Side-chain swaps in a minibinder against UreE

The target is the urease accessory protein UreE from Paenibacillus, possibly a single domain of it.

Target sequence: MIIEQIVTHIGQLASTERENRHLEKVYLPSDDLVKRIQRVVTDHGRELGISLRQPIDLSHGDVLYMDNDNLIVVEVLPEDILVIHPRSMKEMGDIAHKLGNRHLPAQFEREQMLVQYDYLVEEMLSHLGIPHTHEKKKVSQPFRHVGHSHG

Starting minibinder: MEIVRIRIIVYEKAPDEFELEYLDEDGEVLYQQELGKDALENAKAFADSFKRLGKKEDYELVSDVKKKEDNKTIFDLIFSKDDQ

A model of the two together, with the target as the first chain:
Amino acid sequence: MIIEQIVTHIGQLASTERENRHLEKVYLPSDDLVKRIQRVVTDHGRELGISLRQPIDLSHGDVLYMDNDNLIVVEVLPEDILVIHPRSMKEMGDIAHKLGNRHLPAQFEREQMLVQYDYLVEEMLSHLGIPHTHEKKKVSQPFRHVGHSHG
Amino acid sequence: MEIVRIRIIVYEKAPDEFELEYLDEDGEVLYQQELGKDALENAKAFADSFKRLGKKEDYELVSDVKKKEDNKTIFDLIFSKDDQ
Repeated sequence: MIIEQIVTHIGQLASTERENRHLEKVYLPSDDLVKRIQRVVTDHGRELGISLRQPIDLSHGDVLYMDNDNLIVVEVLPEDILVIHPRSMKEMGDIAHKLGNRHLPAQFEREQMLVQYDYLVEEMLSHLGIPHTHEKKKVSQPFRHVGHSHG
Repeated sequence: MEIVRIRIIVYEKAPDEFELEYLDEDGEVLYQQELGKDALENAKAFADSFKRLGKKEDYELVSDVKKKEDNKTIFDLIFSKDDQ
């Protein structure tokens, strides 16, 4: 089975539409949400090819397949996240420099940064005195790793 | 190492492909990542949150360029530390 488009989002379905269908899940780590071409296996052992025709990312709750009897839905695995609350441009500059040196992607929400948990990053933030919390979250957007071009 | 100027720029490097960069005063990339179209608004809001940091010992906004001038730049902010 090849999935070439996202059908809808699970949040757009009425409760009866979801409850009247057999639910299969594709569990993905957040890092795989950017992969528009990938092979995945559902929680029922079904192999799928994802080959999205549109330049979009997958998201938690995306419906990959729907017929009268079945739903296949993306579920992002929960992961440990550091939520970072820089209080000044100096703190932000220090964070950007440290994260850049480690090639770590971030997400941004309002006045906070999200990074994937790493104990060395948490120790760094603590050493710099930068406010942060360690949370288990299902992020809806992918962390985008930029490819290295250093030869 | 003390950084005296930080440039935060987001630009469209290809159709629907966006790049976030933090650059130092020498143009060296401190931080780089790709952004999806859906992340642009949040990235802008986060960077904008620092515009009010006009303290002597912190960085001040010295440039604020918005989209529409070169077709590719979404935003381009420069913060500079006063050498006082």

All structures and outcomes here are computed predictions, and none rests on a binding measurement.

The first candidate, E34L, replaces a glutamate on the binder's third strand that rests against the target's Arg144. Predicted affinity falls sharply. The variant cannot be placed reliably on the target, perhaps because leucine is a poor neighbour for a charged loop residue.

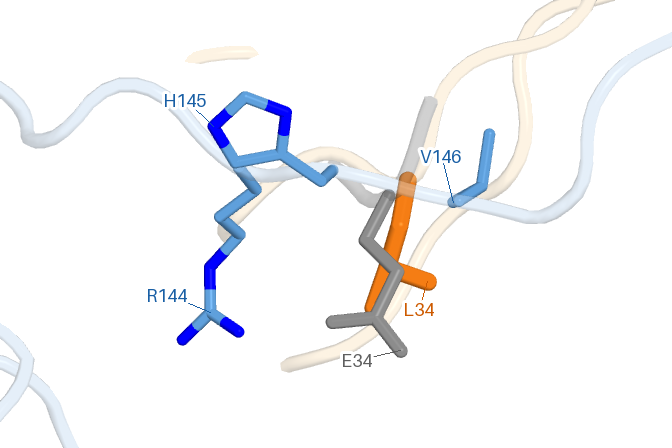
E34L beside the target's Arg144, His145 and Val146, with the old side chain gray, the new one orange and target residues blue. Each close-up shows one of several predicted models, with close polar atoms joined by dashes; the text follows the consensus of the predictions, so the two can differ.

S49I alters a serine in the binder's first helix that lies against the target's Glu111. The score is about level, and the baseline stands. Isoleucine keeps that contact while the pose shifts, and gains at the target's Met89 may offset losses at its Pro86, Met92 and Phe108.

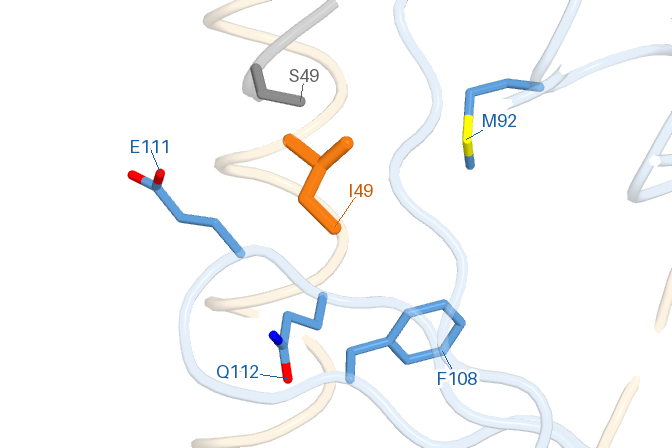
S49I with the target's Met92, Phe108, Glu111 and Gln112.

Y59F removes the hydroxyl from a binder loop tyrosine that touches the target's Met89 and Lys90. The candidate is far inferior by the score. No dependable pose emerges, which suggests that the hydroxyl matters, although no hydrogen bond to the target explains why.

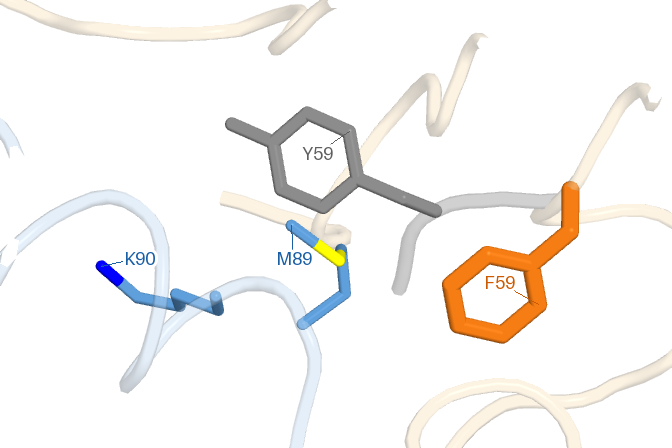
Y59F, laid onto the earlier pose, with the target's Met89 and Lys90.

E34Q, A43Y and L53T come together. Binder Glu34 meets the target's Arg144, while the helical Ala43 and Leu53 only graze its Phe108 and Arg87, respectively. Predicted affinity falls steeply. Gln34 moves to the target's Ser149, Tyr43 leans on Phe108, and Thr53 finds no lasting partner. Binder Tyr31 also loses a hydrogen bond to the target's Leu104, but no single swap can be blamed.

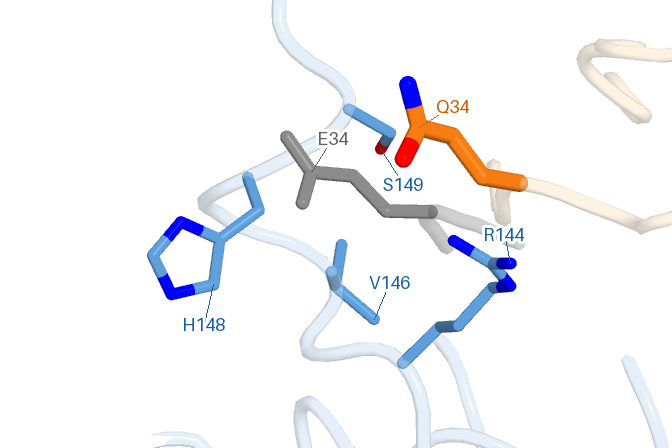
E34Q with the target's Arg144, Val146, His148 and Ser149.

I8F enlarges a residue on the binder's first strand that just reaches the target's Met89. By the score, the result is greatly inferior. Its placement is uncertain, possibly because the ring crowds the binder's own core.

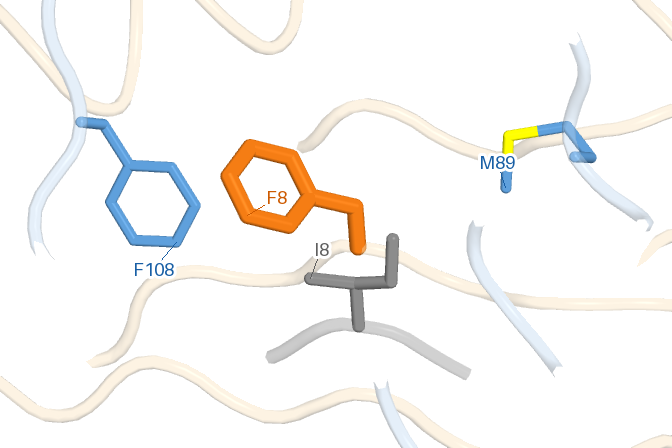
I8F with the target's Met89 and Phe108.

E60K reverses a charge on the binder's fourth strand, at a position with no steady target contact. Predicted affinity rises, and this candidate becomes the baseline. The lysine has no partner either, but the pose shifts. Binder Val4 takes over from Ile6 at the target's Met89, Ala45 replaces Leu20 at Phe108, and Ser49 hydrogen-bonds to the backbone of Arg110. The benefit seems indirect, perhaps electrostatic.

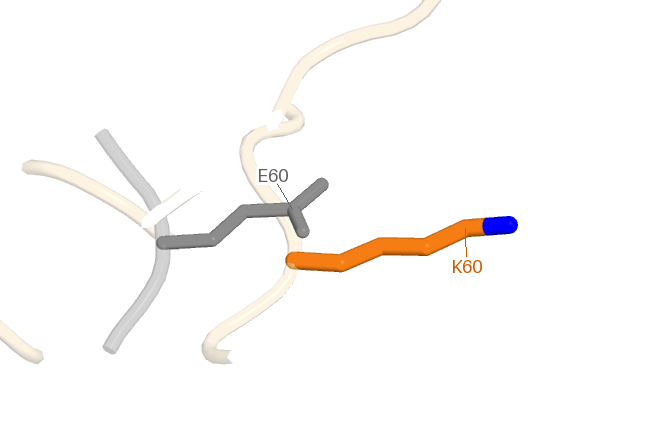
E60K, with the old binder laid onto the new pose and no target residue near enough to draw.

E34K reverses the charge of binder Glu34, which now brushes the target's His145. Predicted affinity is essentially unchanged, so the swap is not kept. Lysine lightly touches the target's Arg144, and a negative charge appears unnecessary here.

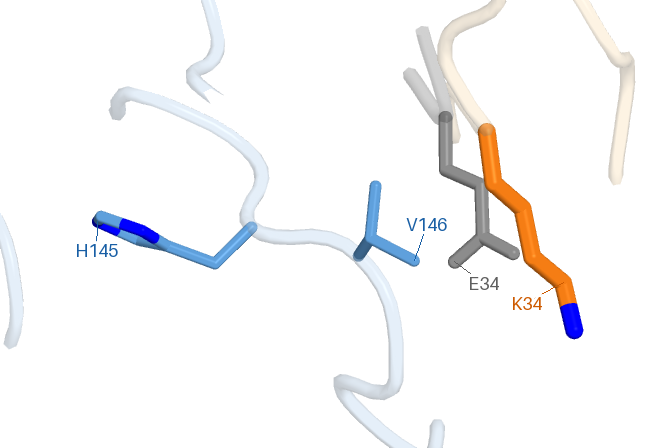
E34K with the target's His145 and Val146.

K37R changes a binder loop lysine that hydrogen-bonds to the target's Ser59 and the backbone of its Asp57. This candidate is superior by the score and is carried forward. Arginine keeps the bond to Ser59 and adds a salt bridge to the target's Asp62, while binder Tyr31 regains its bond to Leu104. The broad guanidinium group probably bridges the polar partners more readily than a single amine.

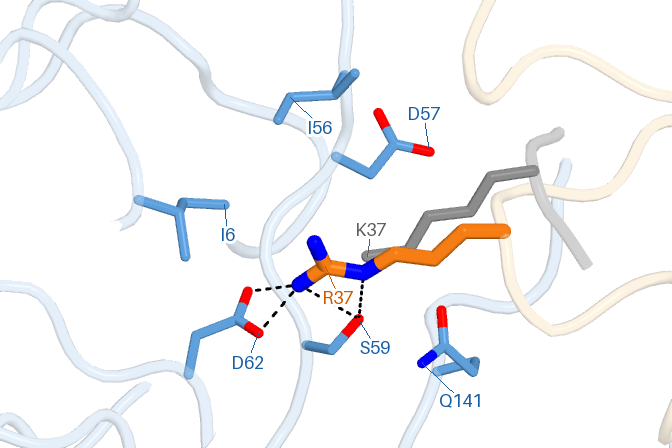
K37R with the target's Ile6, Ile56, Asp57, Ser59, Asp62 and Gln141.

The next candidate combines E28K, Q32R and N42Q. Binder Glu28, in a loop, and Gln32, on the third strand, have no regular partners. The helical Asn42 touches the target's Phe108 and hydrogen-bonds to the backbone there and at Ala106. Predicted affinity rises, and all three swaps enter the baseline. Gln42 retains the bond to Phe108 and lies against the target's Gln107, while Lys28 and Arg32 stay free. Either the longer amide or the added positive charge could be responsible.

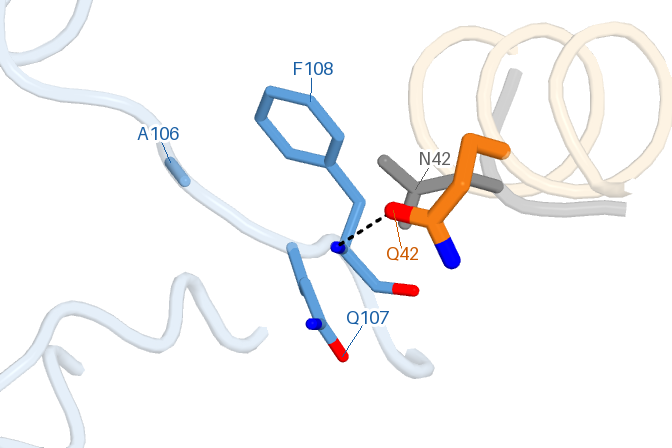
N42Q with the target's Ala106, Gln107 and Phe108.

Q33G, E34K and L53F follow as a set. Binder Gln33 hydrogen-bonds to the backbone of the target's Ala106, and Glu34 skims Arg144. Leu53 now nestles among the target's Pro86, Arg87, Ser88, Met89, Met92 and Glu111. The score hardly moves, and the baseline is retained. Glycine loses the bond, lysine settles against Arg144, and phenylalanine keeps the leucine's partners. That site seems to accept a larger hydrophobic group, though gains and losses may be cancelling.

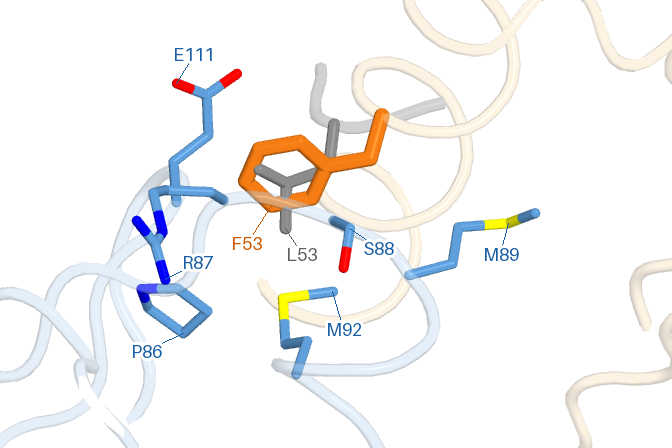
L53F with the target's Pro86, Arg87, Ser88, Met89, Met92 and Glu111.

Another set comprises Y31I, L53V and F79W. Binder Tyr31 covers the target's Ala96, Leu99 and Gly100 and hydrogen-bonds to the backbone of Leu104 and Ala106. Leu53 occupies the site just described, and Phe79, on the fifth strand, meets the target's Met89. Predicted affinity falls. Ile31 keeps only Ala96, Val53 loses Pro86 and Glu111, and Trp79 stays on Met89. The smaller side chains are plausible causes, but this candidate cannot separate the effects.

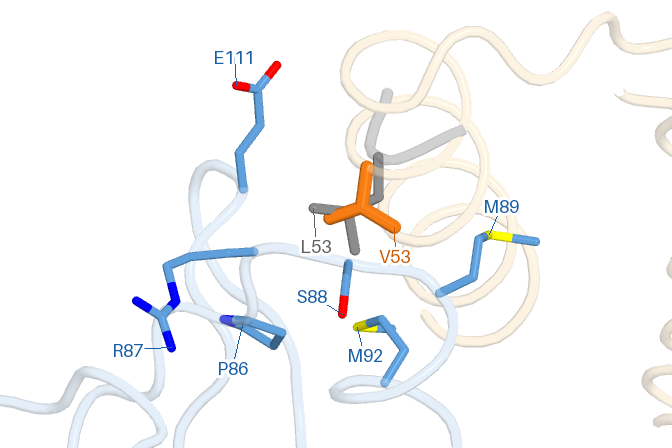
L53V with the target's Pro86, Arg87, Ser88, Met89, Met92 and Glu111.

R37E, L53Y and K56S change the binder's arginine paired with the target's Asp62, its leucine beside Met89 and Met92, and a helical lysine paired with Glu111. The combination is far inferior by the score. It yields no trustworthy pose. Losing the salt bridges and bringing an acid toward Asp62 would be expected to hurt, but the swaps' separate contributions are unknown.

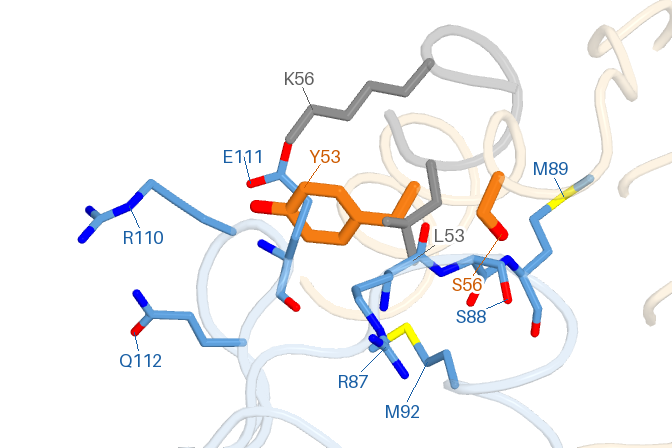
L53Y and K56S, laid onto the earlier pose, with the target's Arg87, Ser88, Met89, Met92, Arg110, Glu111 and Gln112.

L53V alone shortens the binder leucine that spans the target's Pro86 to Met89, Met92 and Glu111. Again predicted affinity falls. Valine holds Arg87, Ser88 and Met89 but lets go of the rest, so it is probably too short to fill the site.

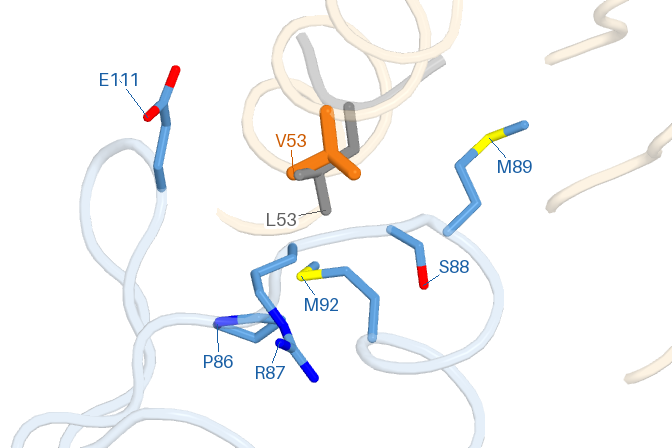
L53V with the target's Pro86, Arg87, Ser88, Met89, Met92 and Glu111.

L30M replaces a leucine on the binder's third strand that sits against the target's His97. This candidate proves inferior by the score. Methionine only skims the target's Gly93, Ala96, His97 and Gly100, and the pose shifts. A flexible chain may seat less firmly on this helix than a branched one.

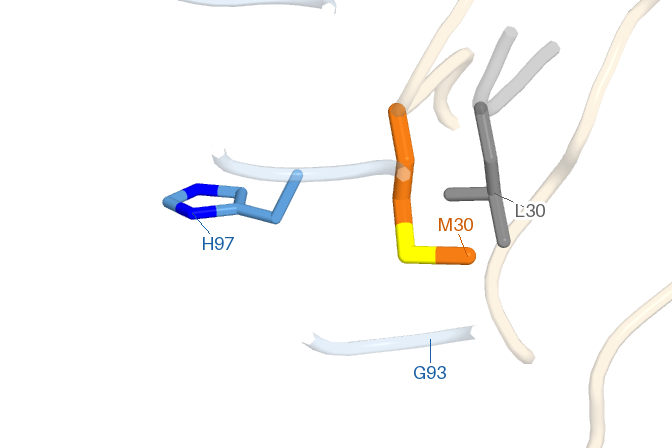
L30M with the target's Gly93 and His97.

D16M changes a binder loop aspartate in faint contact with the target's Pro55 and Ile56. There is a large fall in predicted affinity. Methionine finds no stable partner, binder Tyr31 loses the target's Gly100 and Leu104, and Arg37 leaves Ile56. Local contacts do not explain so large an effect, and the aspartate may help shape its own loop.

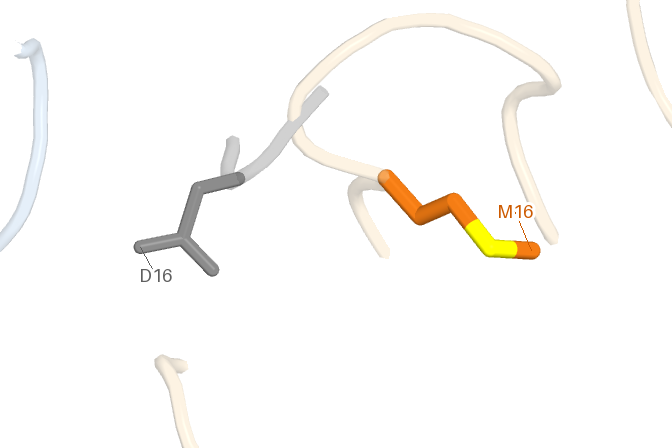
D16M, with the old binder laid onto the new pose and no target residue near enough to draw.

E34S shortens the binder glutamate that grazes the target's Arg144. The score marks it as much inferior. Serine does touch Arg144, but the pose shifts and binder Val4, Tyr22 and Leu30 lose contacts along the target's helix. Since lysine is tolerated and leucine is not, position 34 may need a long, charged side chain of either sign.

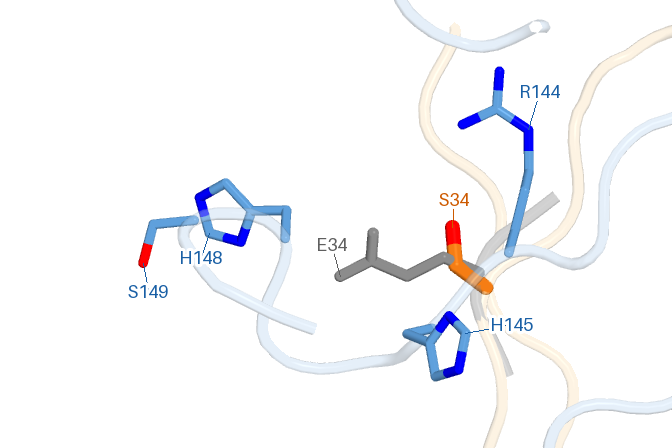
E34S with the target's Arg144, His145, His148 and Ser149.

L35P puts proline into the binder's third strand, where Leu35 has only a glancing contact with the target's Arg144. Predicted affinity falls a long way. That contact survives, but binder Gln33, Gln42 and Ala45 lose interactions with the target's Ala106, Gln107 and Phe108, respectively. Proline lacks a backbone NH and probably distorts the strand.

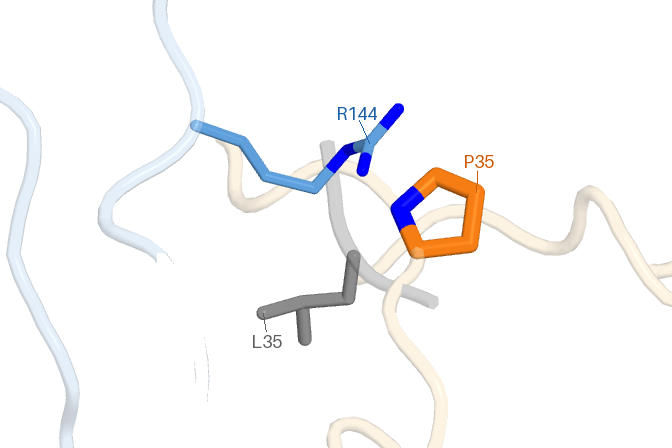
L35P with the target's Arg144.

F46Y adds a hydroxyl to a ring in the binder's first helix that lies against the target's Met92 and Phe108. The outcome is far inferior by the score. Tyrosine keeps Phe108 but loses Met92, and binder Val4, Asp38 and Gln42 also shed contacts. A polar tip is likely costly in this hydrophobic patch.

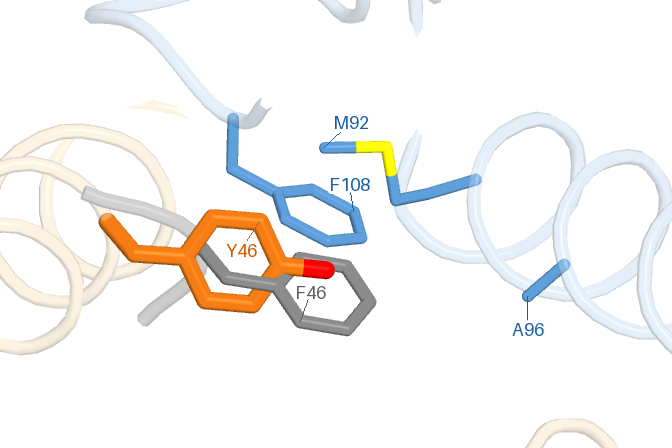
F46Y with the target's Met92, Ala96 and Phe108.

The best design overall carries E28K, Q32R, K37R, N42Q and E60K. It is far superior to the start by the score, and its interface is predicted with confidence.

Final minibinder: MEIVRIRIIVYEKAPDEFELEYLDEDGKVLYRQELGRDALEQAKAFADSFKRLGKKEDYKLVSDVKKKEDNKTIFDLIFSKDDQ

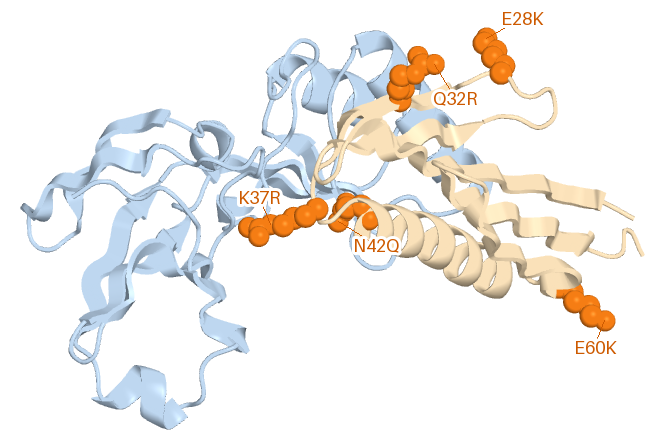
The final complex, with the target pale blue, the binder pale orange and side chains that differ from the start as orange spheres.

The predictions favor a binder that covers the target's Met89, Met92 and Phe108 with hydrophobic side chains: phenylalanine at binder position 46 and leucine, or perhaps phenylalanine, at 53, supported by Val4, Phe50, Tyr59 and Phe79. Binder Leu30 and Tyr31 suit the target's helix from Ala96 to Gly100, while Tyr31, Gln33 and Gln42 supply hydrogen bonds to its backbone between Leu104 and Phe108. The target's Asp62 and Glu111 pair with positive residues, arginine at binder position 37 and lysine at 56. Lysine at binder position 60 is also favored, without direct contact.

Within the binder, the predictions argue against adding a hydroxyl at 46 or removing it at 59, shortening 53, placing a ring at 8 or proline at 35, and using methionine at 16 or 30. They also favor keeping position 34 long and charged, however slight its contact with the target.